# Mutating a nanobody against a bacterial ACT domain-containing protein

The target is a bacterial ACT domain-containing protein, possibly just one domain of it. Its site spans helix, strand and loop residues, and mixes arginines with nonpolar side chains.

Target sequence: MSVEVRRVDYYHVTVRDRPGAAFRLLSRLARDQVNLLAFGAAPAGPDCAQLTVFPDDSGRLAASAERAGLTLEGPHAALLVRGDDRLGALAELHRRLADAGINVYSSHGVSTGGGSFGYLLYLRPDDVERALAVLGEGAAPR

Starting binder, a nanobody: QVQLVETGGGLVQPGGSLRLSCTASGFTFSENDMTWYRQAPGKQRELVAVISPDGSRTNYTDSVRGRFTISRDNTKNMVYLQMNSLKPEDTAVYYCNVEFSPSWGQGTQVTVSS

Computed backbone of the complex, before any changes:
């Protein structure tokens, strides 16, 4: 299996849940040249949404947040896996982690439709570096 | 750190007017939407008005449209709420805020009573 595995930082932002909240945040980040590797949004109570941002440059995100008055909760670490979208690819990733005794408490995957995928793995902080090593060592044929 | 200080509240008769002011710091004022909210006793805070960074776009909740005017002065880092034709149901603590900040100031009390 040929995959690229990368440690990525992410941050949570709680915003008032009204129409356009994600649009306004993403527009601000784009204007400040903050590139995102991934983005998520979920409800966080009756009047709030939790937005999750994965910047490729945490320093740019922090500067943009300061200018906007955003409160960032983070950094948190996750793994971003990219590879060919072949049958059983995600199962093989999970098998390697299971063999190493590493628990994945949340994950999200997206097929690009062009034969590749992106996959986010959320791990306990203590497991992140070990998981990176396990998946990185398994990237080359043996 | 975002800091917001509201002033200009008071006691007024129905039909009267007040102008609220808000001094803001801890963010780049001229780059952010500014909002006014209000909270009446025993009720949740509600949005009153929004103004875009350059002041060119405004929006209001239906109950105040045509009576309240939001404005801003980017050279002084201030946002204002001109309140005309005040009604008893406008009685509340008024708060300003910046688009994304969860922080609140102390607010300013507006009381509309005979």
């Amino acid at each position: 299996m040929s995959v690229e595995v990368r440690r990525v930082d992410y941050y949570h932002v709680t915003v008032r849940d009204r129409p356009g909240a994600a649009f306004r945040l993403l527009s601000r980040l784009a204007r400040d040249q903050v590139n995102l590797l991934a983005f998520g949004a979920a409800p966080a109570g009756p009047d709030c949404a939790q937005l999750t941002v994965f910047p490729d440059d945490s320093g740019r995100l922090a500067a943009s947040a300061e200018r906007a008055g955003l409160t960032l909760e983070g950094p948190h670490a996750a793994l971003l896996v990219r590879g060919d979208d072949r049958l059983g690819a995600l199962a093989e990733l999970h098998r390697r982690l299971a063999d190493a005794g590493i628990n994945v408490y949340s994950s999200h995957g997206v097929s690009t439709g062009g034969g590749s995928f992106g996959y986010l793995l959320y791990l306990r902080p203590d497991d992140v570096e070990r998981a990176l090593a396990v998946l990185g060592e398994g990237a080359a044929p043996r | 750190q975002v800091q917001l200080v509201e002033t200009g509240g008071g006691l007024v008769q129905p039909g009267g007017s007040l102008r609220l002011s808000c001094t803001a710091s801890g963010f780049t004022f001229s780059e952010n939407d500014m909002t006014w909210y209000r909270q009446a006793p025993g009720k949740q805070r509600e949005l009153v008005a929004v103004i875009s960074p350059d002041g060119s776009r405004t929006n209001y909740t239906d109950s105040v449209r045509g009576r309240f005017t939001i404005s801003r002065d980017n050279t002084k880092n201030m946002v204002y709420l001109q309140m005309n034709s005040l009604k008893p149901e406008d009685t509340a603590v008024y708060y300003c805020n910046v688009e994304f900040s969860p922080s609140w100031g102390q607010g300013t009390q507006v009381t509309v009573s005979s």

All structures and effects on binding described here are computational predictions, not measurements. Numbering runs sequentially along each chain rather than by an antibody scheme. Every mutation is in the binder, and each design is compared with the baseline, the best design so far. Mutations carry forward only when their design becomes the baseline.

## 1. Glu31Arg

Binder Glu31, in the CDR1 loop, forms a salt bridge with target Arg67 but lies near the like-charged target Asp32. What does reversing its charge with Glu31Arg do?

Predicted affinity falls, and the binder cannot be placed reliably. Losing the bridge and facing Arg67 with a positive charge probably outweighs any relief near Asp32.

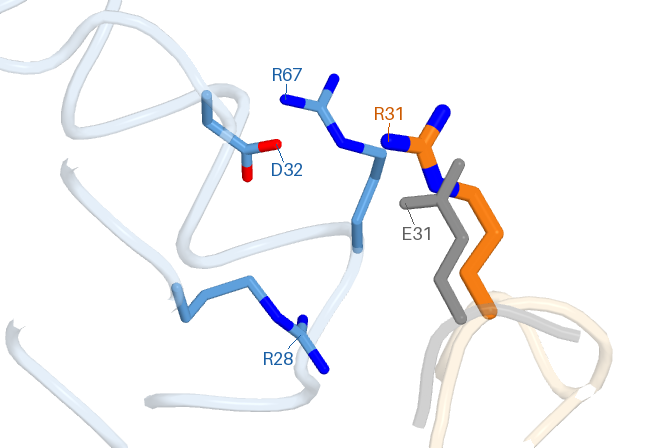
Glu31Arg is shown with the old side chain in gray, the new one in orange, and target Arg28, Asp32 and Arg67 in blue. In every panel, a dashed line is a polar contact in that particular model; the discussion ignores those that don't recur across predictions.

## 2. Glu31Gln

Glu31Gln keeps the shape of the side chain that pairs with target Arg67 but removes its charge. How does it fare?

It is disfavored by the calculation, which gives no dependable pose. Together with the arginine result, this suggests that the negative charge itself matters here.

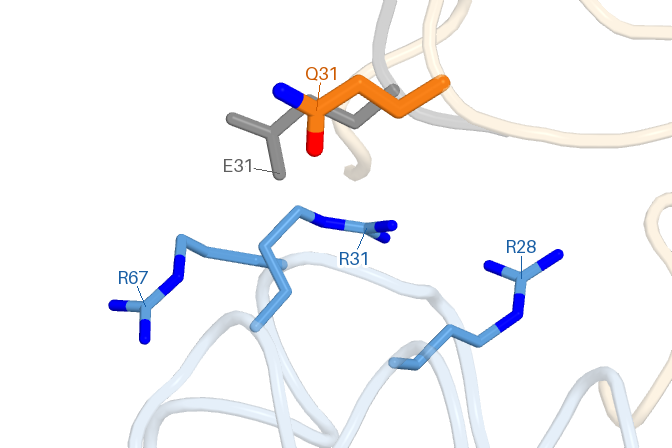
Glu31Gln appears with target Arg28, Arg31 and Arg67.

## 3. Phe100Val

Binder Phe100, in the CDR3 loop, rests against target Arg24, Leu25 and Leu70. What follows from Phe100Val?

Predicted binding is reduced, and the new contacts are uncertain. Valine is nonpolar but short, and may not reach far enough to cover the target's leucines.

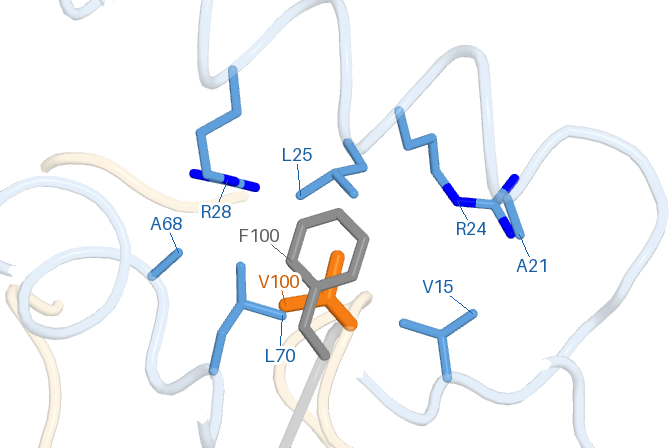
Phe100Val is drawn among target Val15, Ala21, Arg24, Leu25 and Leu70.

## 4. Thr28Asp

Binder Thr28, in CDR1, lies against target Arg67, and their backbones share a hydrogen bond. How does Thr28Asp, which adds a negative charge, compare?

The mutation is computed to be unfavorable, and no trustworthy pose emerges. Despite the arginine's charge, this position may need close packing more than a carboxylate, which is costly to withdraw from water.

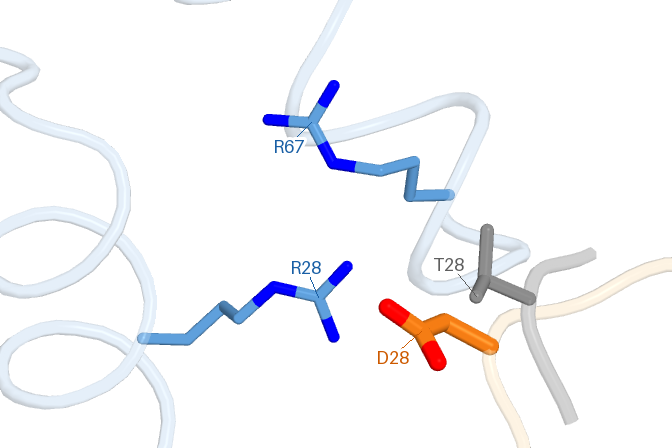
Thr28Asp is shown beside target Arg28 and Arg67.

## 5. Gly26Ser and Asn32Asp

In CDR1, binder Gly26 grazes target Glu66. Binder Asn32 hydrogen-bonds to target Arg28 and the backbone of target Arg67, and contacts target Ala68. What do Gly26Ser and Asn32Asp do together?

Predicted affinity is lower, with no reliable placement. Aspartate lacks the amide with which asparagine can donate a hydrogen bond to a backbone carbonyl. That is a plausible cause, though replacing the flexible glycine could also contribute.

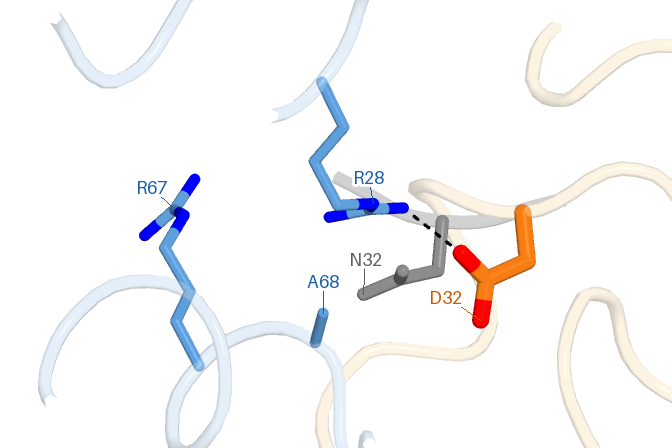
Asn32Asp appears with target Arg28, Arg67 and Ala68.

## 6. Phe27Gln and Asn32Asp

Binder Phe27, in CDR1, only skims target Glu66 through Gly69, while binder Asn32 hydrogen-bonds to target Arg28 and Arg67. What happens when Phe27Gln accompanies Asn32Asp?

The calculation disfavors the pair and leaves its contacts unresolved. Suspicion falls on Asn32Asp, shared with the previous design, but it is not isolated, and the lost aromatic ring may help support the loop.

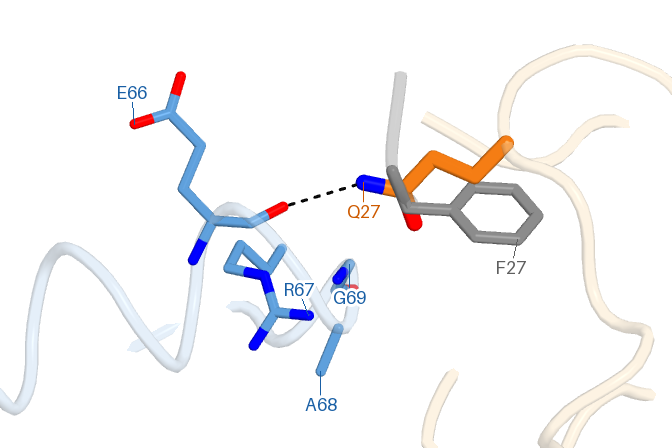
Phe27Gln is drawn with target Glu66, Arg67, Ala68 and Gly69.

## 7. Phe100Ser

Phe100Ser puts a small polar side chain where the ring meets target Arg24, Leu25 and Leu70. Which way does the prediction go?

Predicted affinity falls, and the binder's position is uncertain. Like valine, serine probably leaves much of this nonpolar patch uncovered.

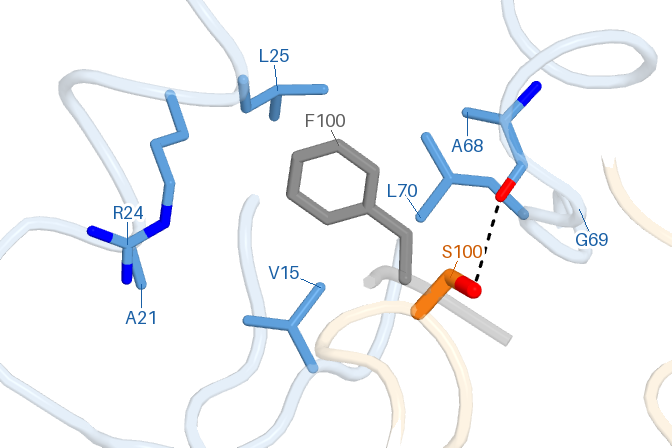
Phe100Ser is shown among target Val15, Ala21, Arg24, Leu25 and Leu70.

## 8. Thr28Val

Thr28Val swaps a hydroxyl for a methyl group on the binder residue lying against target Arg67. What is the effect?

Predicted binding is improved, and this design becomes the baseline. Valine keeps both the backbone hydrogen bond and the packing with Arg67, while binder Tyr37, in the framework, gains a hydrogen bond to target Arg18. A nonpolar side chain of threonine's shape may better suit the hydrocarbon stem of Arg67.

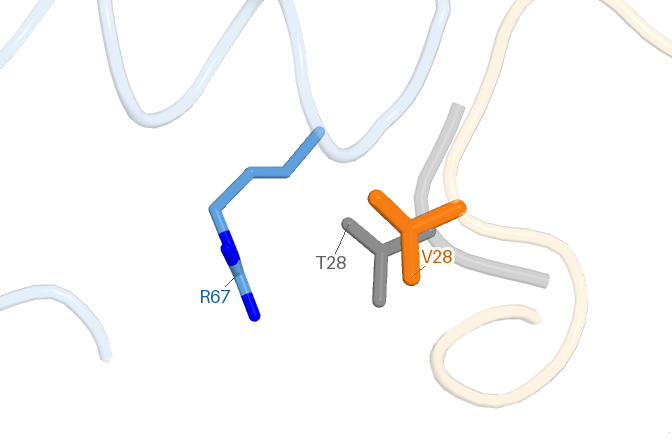
Thr28Val appears beside target Arg67.

## 9. Val28Glu and Ser101Gly

Binder Val28 sits against target Arg67, and binder Ser101, in CDR3, makes a backbone hydrogen bond to target Arg16. How do Val28Glu and Ser101Gly fare?

Predicted affinity is far lower, and no pose is dependable. Glutamate may share the problem of aspartate at position 28, and glycine may loosen CDR3, but their effects cannot be separated.

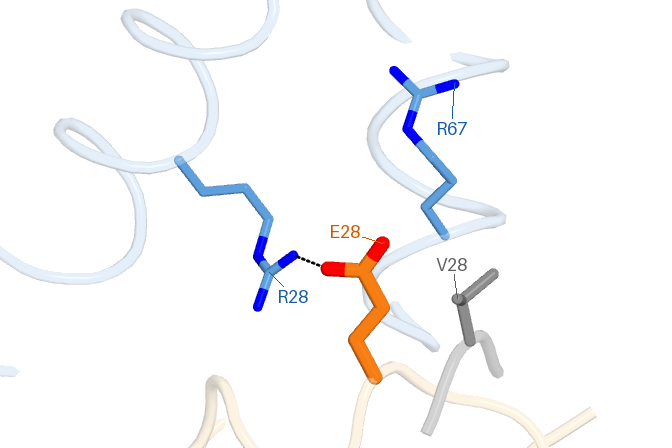
Val28Glu is drawn with target Arg28 and Arg67.

## 10. Phe100Leu

In the current baseline, binder Phe100 contacts target Arg24, Leu25, Arg28, Ala68 and Leu70. What does Phe100Leu do?

Predicted affinity rises, so Leu100 joins Val28 in the baseline. Leucine nestles against target Val15, Ala21, Arg24, Leu25 and Leu70, and its backbone hydrogen-bonds to that of target Arg16, although binder Glu99 loses its salt bridge with target Arg18. Longer than valine and more flexible than phenylalanine, leucine may cover the patch while letting the loop approach the target's strand.

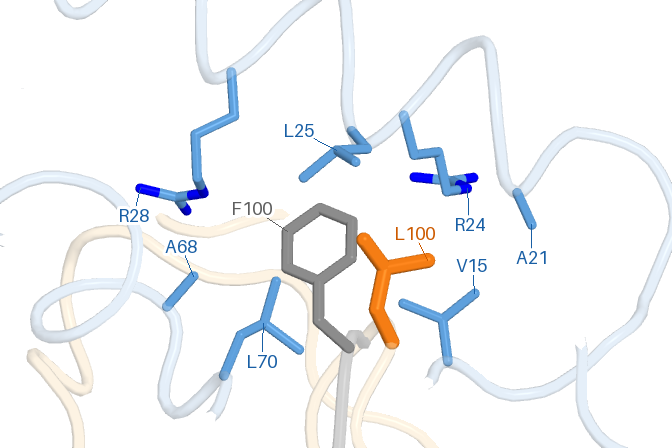
Phe100Leu is shown among target Val15, Ala21, Arg24, Leu25, Arg28, Ala68 and Leu70.

## 11. Asn32Lys

Binder Asn32 hydrogen-bonds to target Arg28 and the backbone of target Arg67. What comes of Asn32Lys?

It is strongly disfavored by the calculation, with no credible placement. Lysine is probably too long to reproduce those bonds, and it brings a positive charge close to the target's arginines.

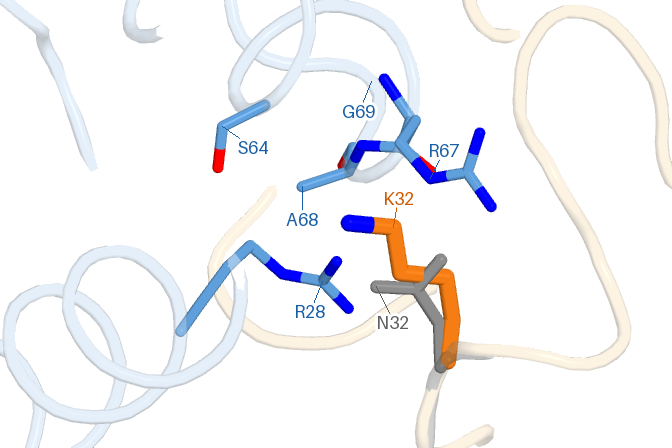
Asn32Lys is laid onto the earlier design's pose, with target Arg28, Ser64, Arg67, Ala68 and Gly69.

## 12. Arg57Glu, Leu100Tyr and Pro102Trp

Binder Arg57, in CDR2, has no consistent target contact. In CDR3, Leu100 covers the patch around target Leu25 and bonds to the target Arg16 backbone, while Pro102 touches target Thr14. What results from combining Arg57Glu, Leu100Tyr and Pro102Trp?

The combination is computed to be favorable, and all three enter the baseline. Trp102 hydrogen-bonds to the target Thr14 backbone and lies across target Thr14, Val15, Arg16 and Cys48. Tyr100 contacts target Val15, Ala68 and Leu70 and hydrogen-bonds to the target Leu25 backbone, while Glu57 finds no steady partner. Binder Glu31 loses a salt bridge with target Arg28, and binder Trp104 loses contact with target Arg16. Broader coverage of the strands may explain the gain, though no single mutation can be credited.

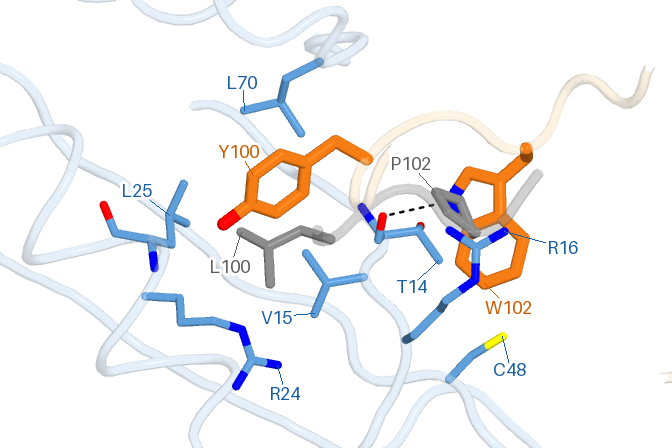
Leu100Tyr and Pro102Trp appear with target Thr14, Val15, Arg16, Arg24, Leu25, Cys48 and Leu70.

## 13. Glu31Asp, Val98Thr and Glu99Asn

Binder Glu31 has a salt bridge with target Arg67 and a backbone hydrogen bond to target Arg28. In CDR3, Val98 brushes target Arg16, while Glu99 makes a backbone hydrogen bond to it and a salt bridge with target Arg24. How do Glu31Asp, Val98Thr and Glu99Asn compare?

Predicted binding is greatly reduced, and the contacts cannot be read with confidence. Shortening one acid and removing the other may disrupt both bridges, although the threonine could also play a part.

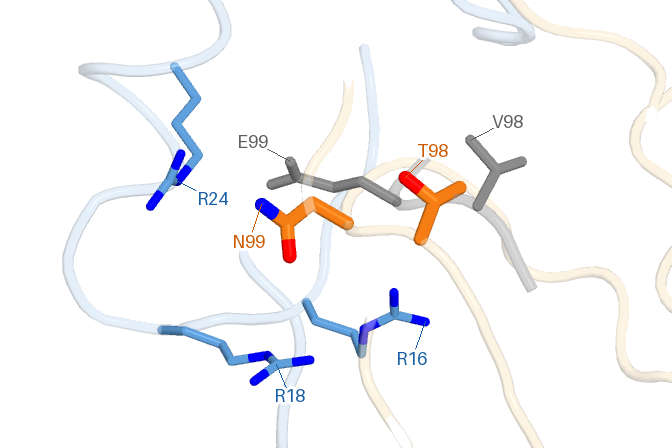
Glu99Asn and Val98Thr are drawn with target Arg16, Arg18 and Arg24.

## 14. Tyr100Val

Binder Tyr100 touches target Val15, Ala68 and Leu70 and hydrogen-bonds to the target Leu25 backbone. With binder Trp102 now present, what does Tyr100Val do?

Predicted affinity falls sharply, leaving no reliable pose. Valine again seems too short for this patch, and the nearby tryptophan does not compensate.

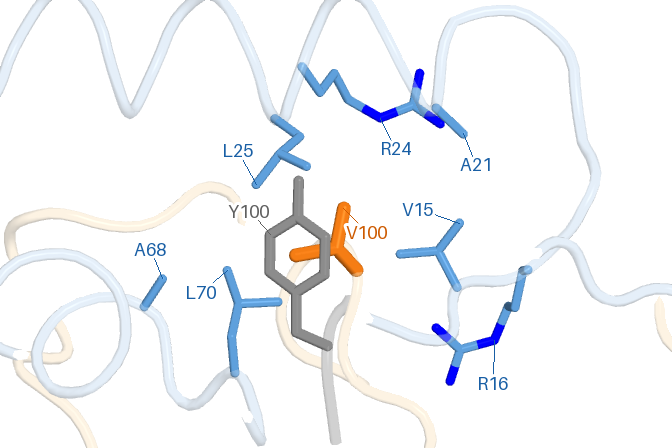
Tyr100Val is shown among target Val15, Arg24, Leu25, Ala68 and Leu70.

## 15. Gly26Arg and Tyr100Asn

Binder Gly26 lightly touches target Glu66 and Gly69, while binder Tyr100 reaches target Val15, Leu25, Ala68 and Leu70. What is the effect of Gly26Arg with Tyr100Asn?

The pair is computed to be highly unfavorable. Arg26 merely grazes target Glu66. Asn100 still contacts target Val15 and Leu70 and hydrogen-bonds to the target Arg16 backbone, but loses Leu25 and Ala68. Binder Glu31 and Glu99 gain salt bridges with target Arg28 and Arg18, respectively. Losing the ring's nonpolar surface may outweigh those gains, though Arg26 could share the blame.

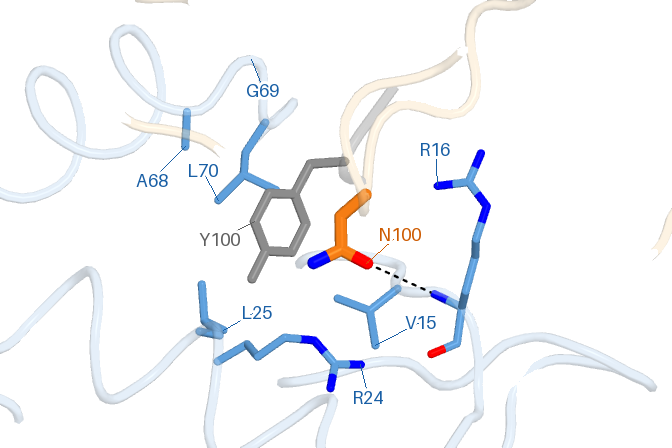
Tyr100Asn appears with target Val15, Arg16, Leu25, Ala68 and Leu70.

## 16. Asp33Ile and Tyr100Trp

Binder Asp33, in CDR1, has no lasting target contact, and binder Tyr100 meets target Val15, Ala68, Leu70 and the Leu25 backbone. How do Asp33Ile and Tyr100Trp fare?

Predicted affinity is higher, and both pass into the baseline. Trp100 presses against target Val15, Ala21, Arg24, Leu25 and Leu70, while Ile33 just reaches target Arg24. Binder Glu31 regains its bridge with target Arg28, and binder Asn32 its contact with target Ala68. The larger ring plausibly fills the patch more fully, but its effect is not separated from that of Ile33.

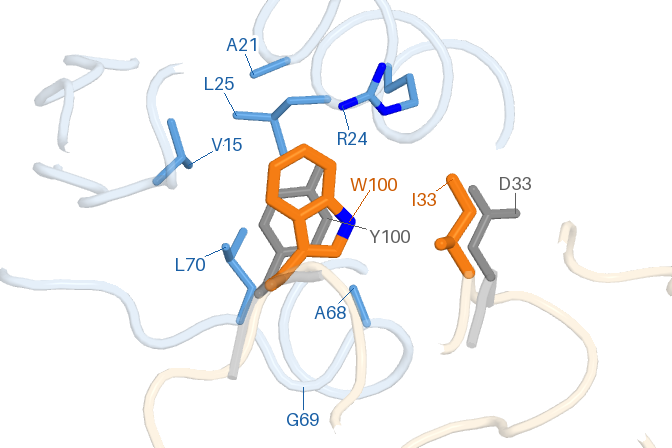
Tyr100Trp and Asp33Ile are drawn with target Val15, Ala21, Arg24, Leu25 and Leu70.

## 17. Trp102His

Binder Trp102 covers target Thr14, Val15, Arg16 and Cys48 and hydrogen-bonds to the Thr14 backbone. What does Trp102His change?

Predicted binding is reduced. Histidine keeps the hydrogen bond and the contacts with target Thr14 and Val15, but no longer lies against Arg16 or Cys48. Tryptophan's breadth therefore seems to matter beyond its hydrogen bond.

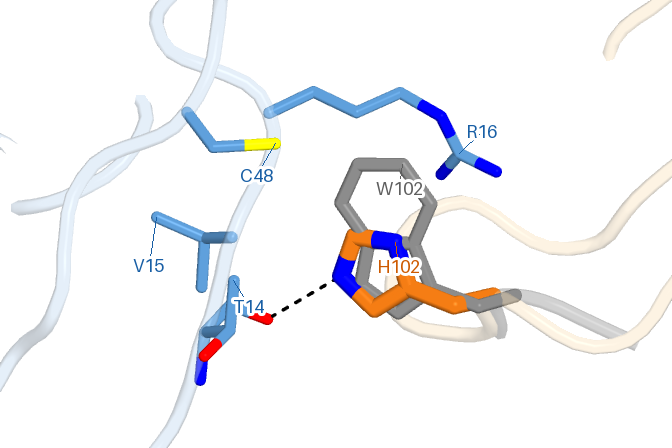
Trp102His is shown with target Thr14, Val15, Arg16 and Cys48.

## 18. Phe29Ile, Asn32Arg and Trp100Phe

Binder Phe29, in CDR1, makes no steady target contact. Binder Asn32 engages target Arg28, Arg67 and Ala68, and binder Trp100 covers the patch around target Leu25. What follows from Phe29Ile, Asn32Arg and Trp100Phe?

Predicted affinity is much lower, and the pose is in doubt. Arginine at position 32 may be repelled by the target's arginines, as proposed for lysine, but the other two mutations could also contribute.

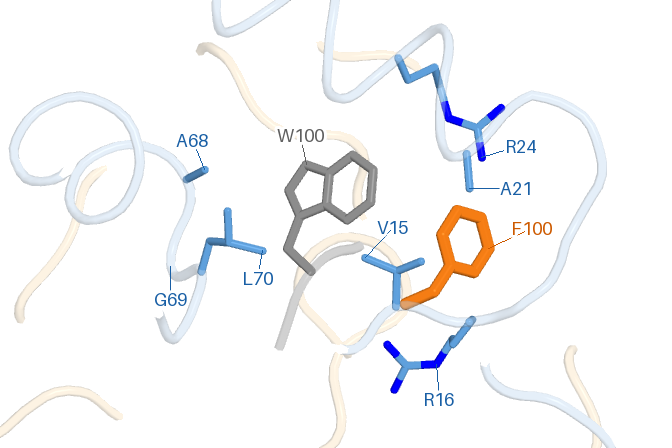
Trp100Phe is laid onto the earlier design's pose, with target Val15, Ala21, Arg24, Ala68 and Leu70.

## The best design and what the predictions favor

Design 16 is the best overall, carrying Thr28Val, Asp33Ile, Arg57Glu, Phe100Trp and Pro102Trp. The calculation strongly favors it over the starting binder, and its modelled interface has moderate confidence.

Its sequence: QVQLVETGGGLVQPGGSLRLSCTASGFVFSENIMTWYRQAPGKQRELVAVISPDGSETNYTDSVRGRFTISRDNTKNMVYLQMNSLKPEDTAVYYCNVEWSWSWGQGTQVTVSS

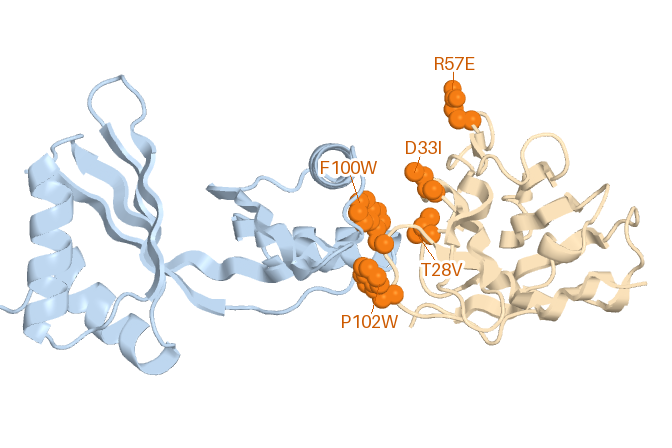
The whole final complex shows the target in pale blue, the binder in pale orange, and side chains that differ from the start as orange spheres.

In the binder's CDR3, the predictions favor a substantial hydrophobic side chain at position 100, such as leucine or tryptophan, against target Val15, Ala21, Arg24, Leu25 and Leu70. At position 102 they favor tryptophan's broad ring over histidine. The best design also retains Glu99, paired with target Arg24, although that residue is never changed alone.

In CDR1, they favor valine at position 28 against target Arg67, glutamate at 31 for salt bridges, and asparagine at 32 for hydrogen bonds. Binder Ile33 and Glu57 make little or no contact, and their individual value is unknown.

The calculation disfavors short side chains at binder position 100, loss of the negative charge at 31, and a positive charge at 32. Adding acids is no general answer to this arginine-rich site either, since every design with one at position 28 or 32 has lower predicted affinity.